Mutating a minibinder against an ArsR family regulator

The target, an ArsR family transcriptional regulator from Herbaspirillum: MNDYEKMQRADLRLRVLQVLSSVPGYRANESLVRQQLLERYAHALSQDALRGELAWLNEQGLLTYQGSDIVLASITQRGQDCAAGLVQVPGVKRPGPDEMLVAAGIGILRQL

The starting design, an 81-residue minibinder: QNFKLLEDPTEKEFIDLYRALVEAARKKGINVDSDEVEASIPIYKNYFAGIKAGKGDTKKGKKLVRDLYKLFLEAYEKLEQ

Predicted structure:
């Protein structure tokens, strides 16, 4: 896999975690995740491609998922920390400084 | 403690308000995640260090800080009434 492909996969993985971190309840079905990836990040990917990334992220302990016909993904605490830049996971892009600032700030406001 | 709206808050002013907001929420019985609070502090400090060093678009960075500070202040005032 060339460097460009590695960066694209790492970015996609970060954005999956960010989508799940931003939804109420920290879980979403595949359709919602695919829709948000396209609308927010211009990541257009097939259902099979998303399931491949969900499996990889699950192996890293960053999310869990269940179901086969309708896949429901739930982000773990470690996944939330990764999405916010608090932990680094090889193969997942670290969010930029602006993204980390906003995520940390929204985090406390969401708890109120 | 009386916090006021600031156009260009310093790192200290920003973090002081953030900590006060957390305390005000806890006094109201809101269970604020302590690990998230402690993890957020270095993120804020690193962000201000980047602005000080002129890294990236510092105008955008200062605006983000100002907007977030305003949101914190609004939330703090609601909790203090």
């Amino acid at each position: 896999m060339n460097d460009y492909e590695k960066m694209q996969r790492a970015d996609l993985r970060l954005r999956v975690l960010q989508v799940l971190s931003s939804v109420p309840g920290y879980r979403a079905n595949e359709s919602l995740v695919r829709q948000q990836l396209l609308e927010r990040y211009a990541h257009a990917l097939s259902q099979d491609a998303l399931r491949g990334e969900l499996a990889w992220l699950n192996e890293q302990g960053l999310l869990t998922y269940q179901g086969s016909d309708i896949v429901l993904a739930s982000i773990t605490q470690r996944g939330q920390d990764c999405a916010a830049g608090l932990v680094q996971v090889p193969g997942v892009k670290r969010p930029g400084p602006d993204e980390m600032l906003v995520a940390a700030g929204i985090g406390i406001l969401r708890q109120l | 403690q009386n916090f006021k709206l600031l156009e260009d808050p310093t790192e200290k002013e920003f973090i002081d308000l953030y900590r006060a907001l957390v305390e005000a929420a806890r006094k109201k019985g809101i269970n604020v995640d302590s690990d998230e609070v402690e993890a957020s502090i270095p993120i804020y400090k690193n962000y201000f260090a980047g602005i000080k060093a002129g890294k990236g678009d510092t105008k955008k960075g200062k605006k983000l800080v100002r907007d977030l500070y305003k949101l914190f202040l609004e939330a703090y005032e609601k909790l203090e009434q």

None of these binders was made or assayed, so every structure and outcome below is a prediction.

The site centred on a helical stretch near the target's C-terminus, with acidic D98 at one end and a largely nonpolar surface running through L101, A104, G105, I108 and L109 to L112. The binder's first helix and the following loop covered I108 and L112. Its second helix reached L86, M100, L101 and A104, while its third ran from D98 to L112.

Design 1. V65->F + A75->L was predicted to impair binding severely. Both binder positions lay in helix 3, where V65 had grazed the target's L101 and A75 its L109 and L112. Larger hydrophobic side chains can fill such gaps or overcrowd them, but the variant had no reliable pose to show what happened. The starting design remained the best design so far.

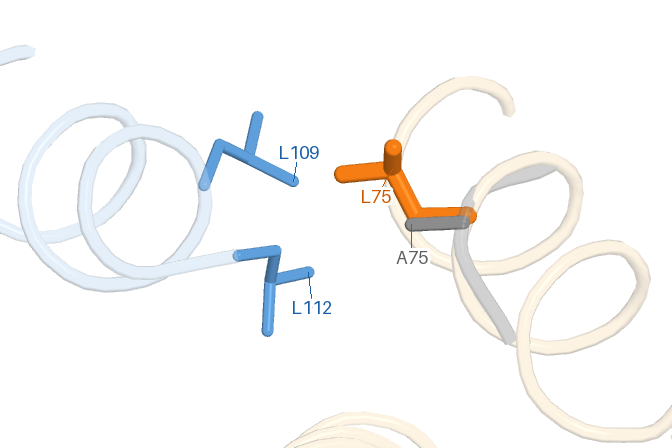
A75->L beside target L109 and L112, with the variant laid onto the earlier pose, the old side chain gray, the new one orange and target residues blue. The close-ups each come from a single predicted structure, whose polar contacts are dashed; only those that persist from model to model count as bonds in the text.

Design 2. K60->Q + L79->I left predicted binding about the same and was not kept. In helix 3, neutral glutamine gave up the salt bridge from K60 to the target's D98, while I79 met the target's L112 as leucine had. The binder's L21 also lost contact with target I108. The salt bridge seemed dispensable here, perhaps because water competes well for charges at an interface's edge.

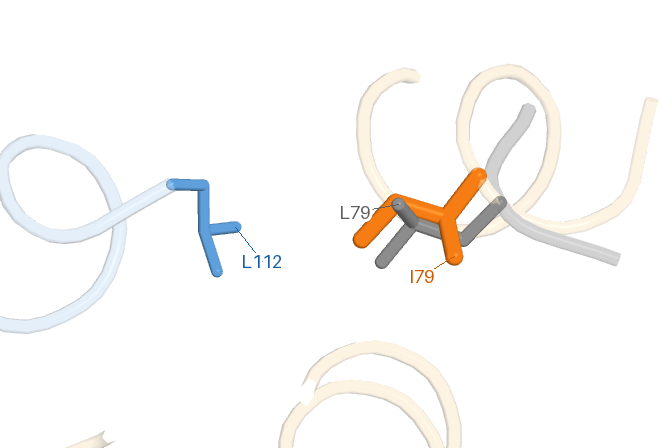
L79->I beside target L112.

Design 3. With I43->A + A75->G, binding was predicted to be much weaker, and the pair was dropped. I43, in helix 2, had rested against the target's L86, M100 and A104, a patch that alanine is too short to cover. Glycine at 75 could also have loosened helix 3. No dependable pose emerged, so both explanations remained inferences.

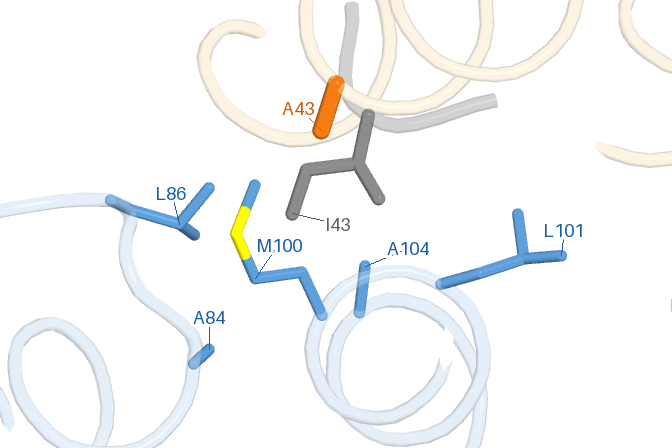
I43->A with target A84, L86, M100, L101 and A104.

Design 4. L71->F + F72->L made little difference to predicted binding, so the starting design stayed. These helix 3 neighbours effectively traded side chains. F71 only brushed the target's L109, which L71 had packed against, and L72 kept L109 but lost the phenylalanine's reach to G105 and I108. The thinner contacts did not explain the unchanged outcome, although both positions stayed hydrophobic.

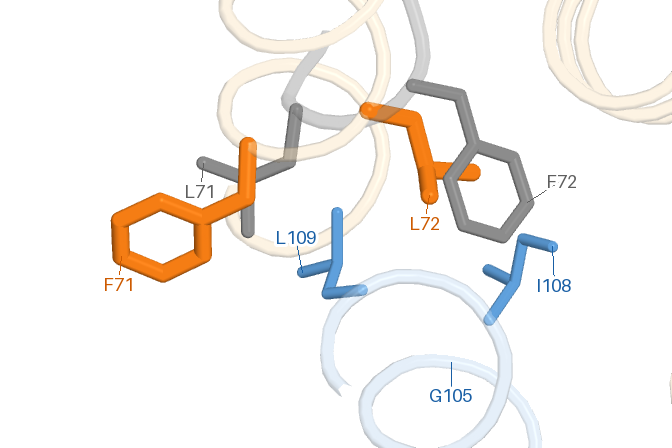
L71->F + F72->L with target G105, I108 and L109.

Design 5. A large loss of binding was predicted for F72->R + L79->M, which was discarded. F72 had covered the target's G105, I108 and L109, and L79 had touched its L112. Methionine preserves the nonpolar character of 79, whereas arginine brings a charge to a greasy surface. That made position 72 the likelier cause, though the complex could not be modelled with confidence.

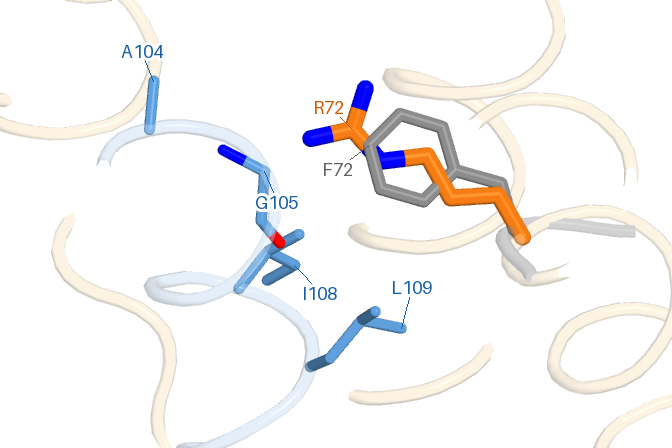
F72->R laid onto the earlier pose, with target A104, G105, I108 and L109.

Design 6. K60->R + L68->I was predicted to impair binding greatly and was set aside. Arginine retains the charge that paired with the target's D98. L68, in helix 3, had lain over the target's L101 and G105, and isoleucine, which branches closer to the backbone, may have fitted that spot poorly. There was no trustworthy pose to check this against.

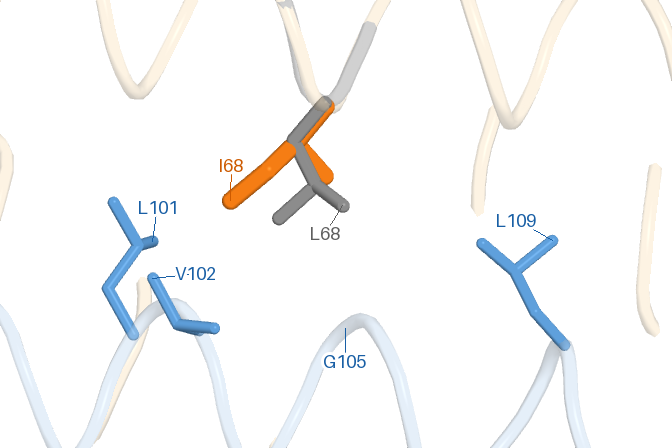
L68->I laid onto the earlier pose, with target L101, V102, G105 and L109.

Design 7. E36->K + K60->R was predicted to improve binding and became the best design so far. In helix 2, E36 had touched the target's G107 and hydrogen-bonded to its Q111. Lysine instead lay against the target's D81 and L86, forming a salt bridge with D81. R60 maintained the bridge to D98, while binder Y44 lost its hydrogen bond to the backbone of target A104. The new charge pair plausibly helped, though the mutations were not separated. Arginine's acceptance here also pointed to L68->I as the trouble in design 6.

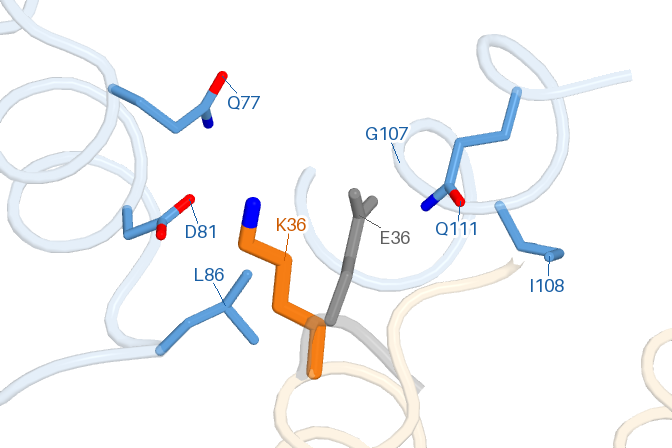
E36->K with target Q77, D81, L86, G107, I108 and Q111.

Design 8. A25->M + Y47->F weakened predicted binding and was not carried forward. In helix 1, A25 had only skimmed the target's L112, whereas methionine reached I108, Q111 and L112. However, the binder's L21 lost L112 and its V32 lost I108, so M25 may have displaced its neighbours. In helix 2, F47 still lay against the target's P97, D98 and L101, without tyrosine's hydrogen bond to D98. This pair alone could not assign the loss.

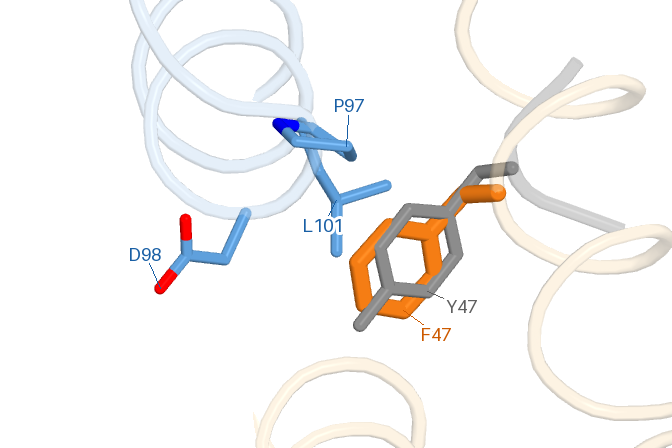
Y47->F with target P97, D98 and L101.

Design 9. For S40->K + F72->M, the prediction was sharply impaired binding, and design 7 stayed in place. S40, in helix 2, had sat just within reach of the target's L86 and A104, a nonpolar spot that may not accommodate a long, charged side chain. Methionine at 72 removed the flat ring over target G105. With no credible pose, either could have been responsible.

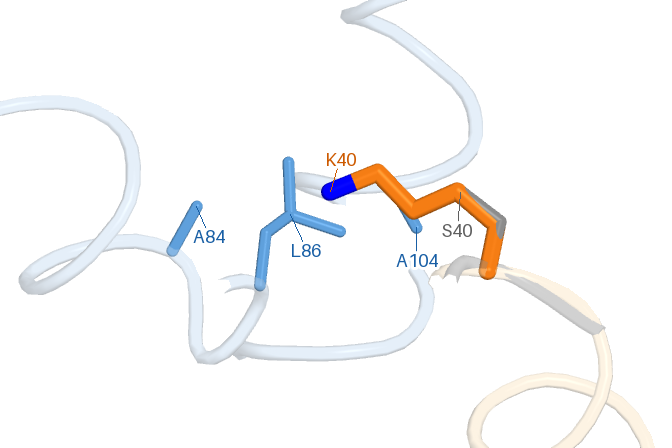
S40->K laid onto the earlier pose, with target A84, L86 and A104.

Design 10. V65->F + L68->M was predicted to impair binding and was rejected. F65 made fuller contact with the target's L101 than valine had, while M68 kept G105 but exchanged L101 for V102. Binder Y44 gained a hydrogen bond to the backbone of target G105, yet binder V22 and V32 lost target I108, and I43 lost target A104. The reshaped helix 3 apparently shifted the binder at the expense of packing elsewhere.

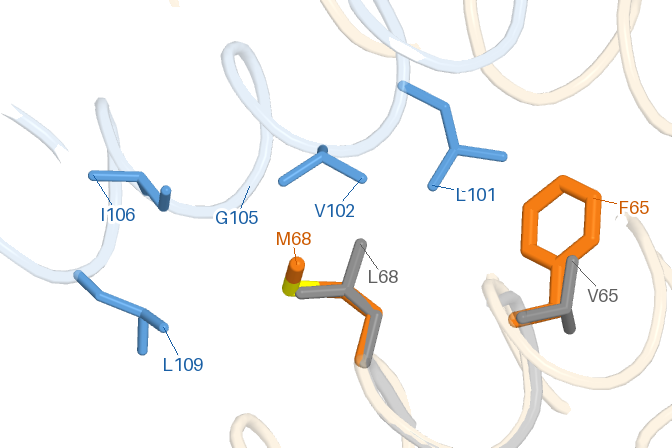
V65->F + L68->M, with the old binder laid onto the new pose, beside target L101, V102, G105, I106 and L109.

Design 11. L68->R + F72->S brought a steep drop in predicted binding and was abandoned. The original side chains, a helical turn apart, had together covered the target's L101, G105 and L109. A charged residue and a small polar one would probably leave that surface poorly matched, although no convincing pose was available to confirm it.

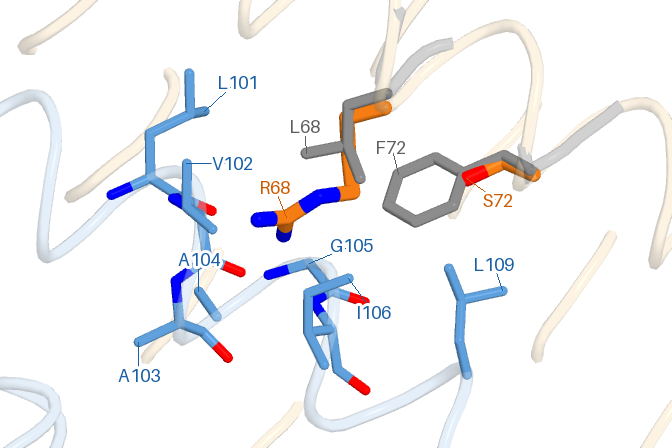
L68->R + F72->S laid onto the earlier pose, with target L101, V102, A103, A104, G105, I106 and L109.

Design 12. Predicted binding barely moved with R60->M + A75->Y, and design 7 was retained. Methionine lost the salt bridge to the target's D98 and found no stable partner. Y75 packed against the target's L109 and L112, which alanine had hardly reached, but binder L79 lost L112. Gains and losses may have cancelled. Position 75 could evidently hold a large residue, so its size alone was unlikely to explain design 1.

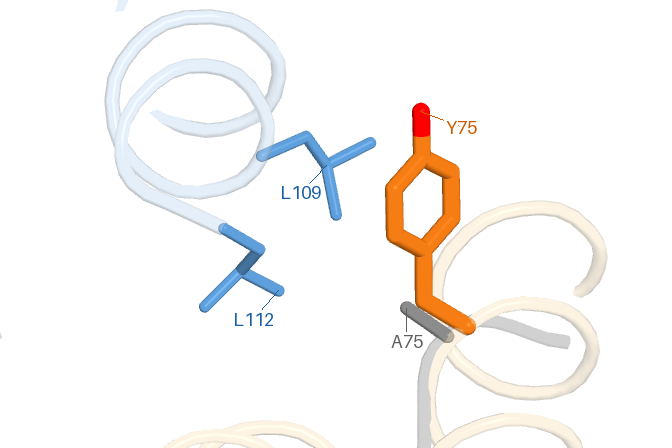
A75->Y with target L109 and L112.

Design 13. Y47->F + L71->R was predicted to improve binding greatly, making it the best design so far. F47 again kept the target's P97, D98 and L101 while giving up the hydrogen bond to D98. R71 lay against the target's L109 as leucine had; arginine can pack with its aliphatic stem while its charged tip stays in water. Binder V22, V32 and F72 all lost contact with target I108, so the contacts did not account for the gain. Since Y47->F was shared with design 8, the partner mutations presumably made the difference between the two.

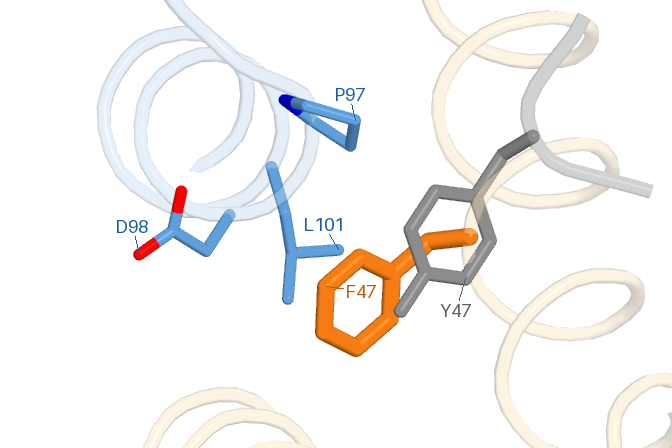
Y47->F beside target P97, D98 and L101.

Design 14. Binding was predicted to improve with Y44->F + L64->I, and this became the best design so far. In helix 2, F44 covered the target's L101 and A104 just as tyrosine had. The hydroxyl had lost its hydrogen bond to the target in design 7, so removing it may have spared the cost of burying an unpaired polar group. In helix 3, I64 traded leucine's packing against target D98 for glancing contacts with D98, L101 and V102. Neither mutation was tried alone.

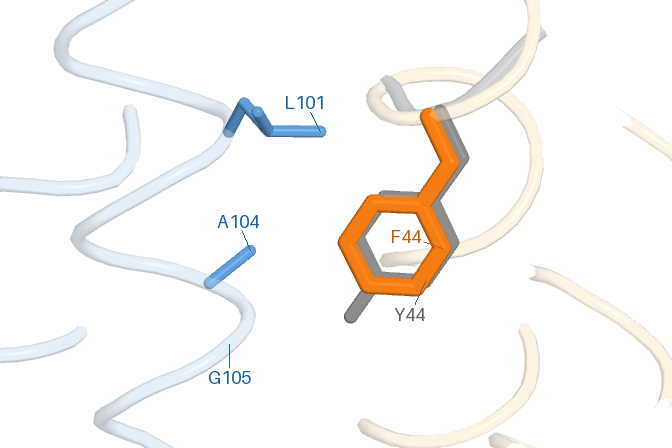
Y44->F with target L101, A104 and G105.

Design 15. R60->H + F72->L was predicted to impair binding markedly and was not adopted. Histidine lost the salt bridge to the target's D98, and L72 kept L109 but left G105 uncovered. Binder L21, V22 and V32 gained target I108, while L21 lost L112. Losing the bridge had been tolerated in designs 2 and 12, and L72 in design 4, so the cost may have come from combining them or from the changed surroundings, including the loss of a nonpolar residue at 71.

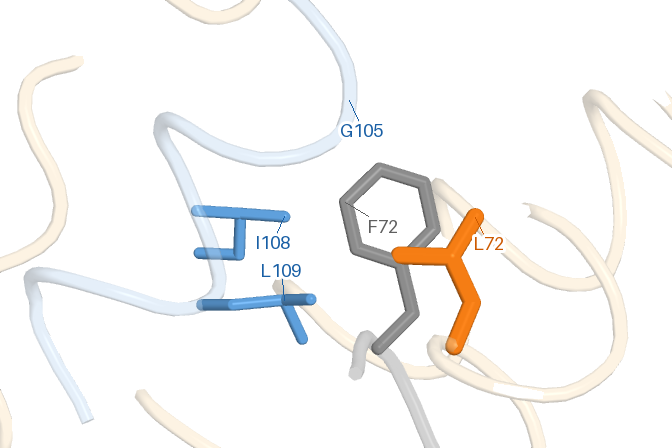
F72->L with target G105, I108 and L109.

Design 16. F47->K + R71->L gave far weaker predicted binding, leaving design 14 in place. K47 formed a salt bridge with the target's D98 but gave up the ring's packing against P97 and L101. L71 still touched target L109. Elsewhere, binder I64 gained target D98 and I43 lost target A104. An extra charge pair was probably poor compensation for the aromatic ring, though reverting position 71 may also have contributed.

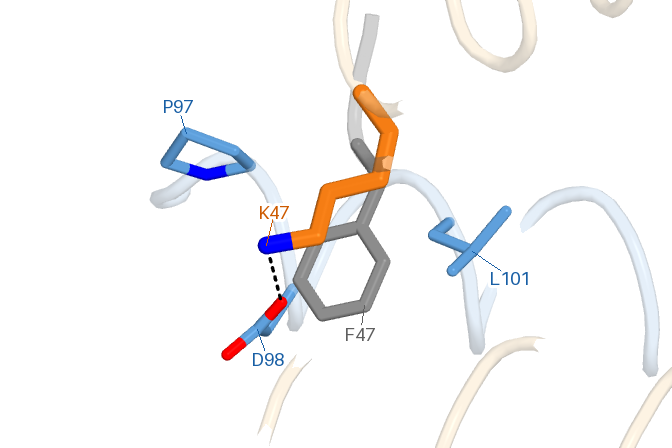
F47->K with target P97, D98 and L101.

Design 17. A25->K + R71->K was predicted to impair binding heavily and was discarded. K25 packed against the target's I108 and hydrogen-bonded to its backbone, while K71 kept L109. Binder L21, V22 and F72 gained I108, but L21 and I30 lost L112, and binder D33 lost its backbone hydrogen bond to target Q111. As in design 8, a long residue at 25 seemed to disturb the hold on the target's tail, although lysine at 71 could have shared the blame.

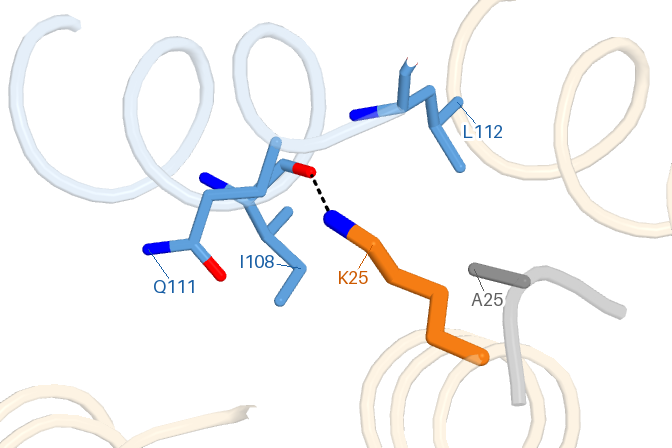
A25->K with target I108, Q111 and L112.

Design 18. With L21->V + K36->E, binding was predicted to fall substantially, and the pair was not kept. In helix 1, the shorter V21 only grazed the target's I108 and L112, where leucine had packed against L112. E36 returned to the target's G107 and Q111, giving up lysine's contact with Q77 and its salt bridge to D81. Binder V22 and V32 regained target I108, and I64 gained target L101. The result was consistent with a preference for lysine at 36, but did not isolate it.

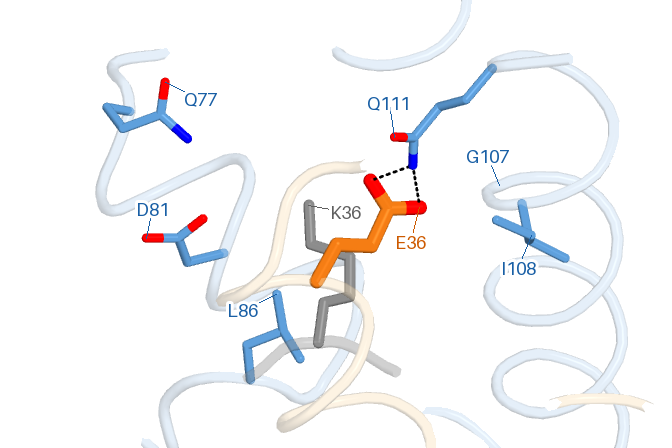
K36->E with target Q77, D81, L86, G107, I108 and Q111.

The best overall was design 14, carrying E36->K + Y44->F + Y47->F + K60->R + L64->I + L71->R. It had a confidently modelled interface and was predicted to bind far better than the starting design.

Its sequence: QNFKLLEDPTEKEFIDLYRALVEAARKKGINVDSDKVEASIPIFKNFFAGIKAGKGDTKRGKKIVRDLYKRFLEAYEKLEQ

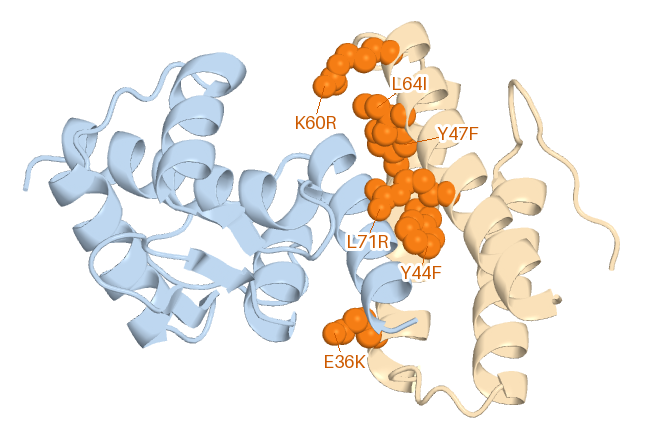
The whole final complex, with the target pale blue, the binder pale orange and the side chains that differ from the start as orange spheres.

For this target, the predictions favor a hydrophobic core with charged residues around it. Binder I43 covered target L86, M100 and A104, and phenylalanines at 44 and 47 joined F14 around target L101. L68 and F72 lay over target G105, where the absence of a side chain lets a partner approach closely. At the target's tail, binder Y18 met I108, L21 and I30 met L112, and the D33 backbone bonded to Q111. Around this core, the predictions favor lysine at 36 facing target D81 and arginine at 71 alongside target L109. Arginine at 60 paired with target D98, though that bridge was sometimes dispensable.

The predictions argue against long side chains at 25, charge at 40 or 47, shortening 21 or 43, enlarging 65, replacing L68, and polar residues at 72. Because every mutation came with a partner, these preferences are inferences. Added contacts alone were a poor guide: several designs that gained packing against target I108 were predicted to bind much more weakly.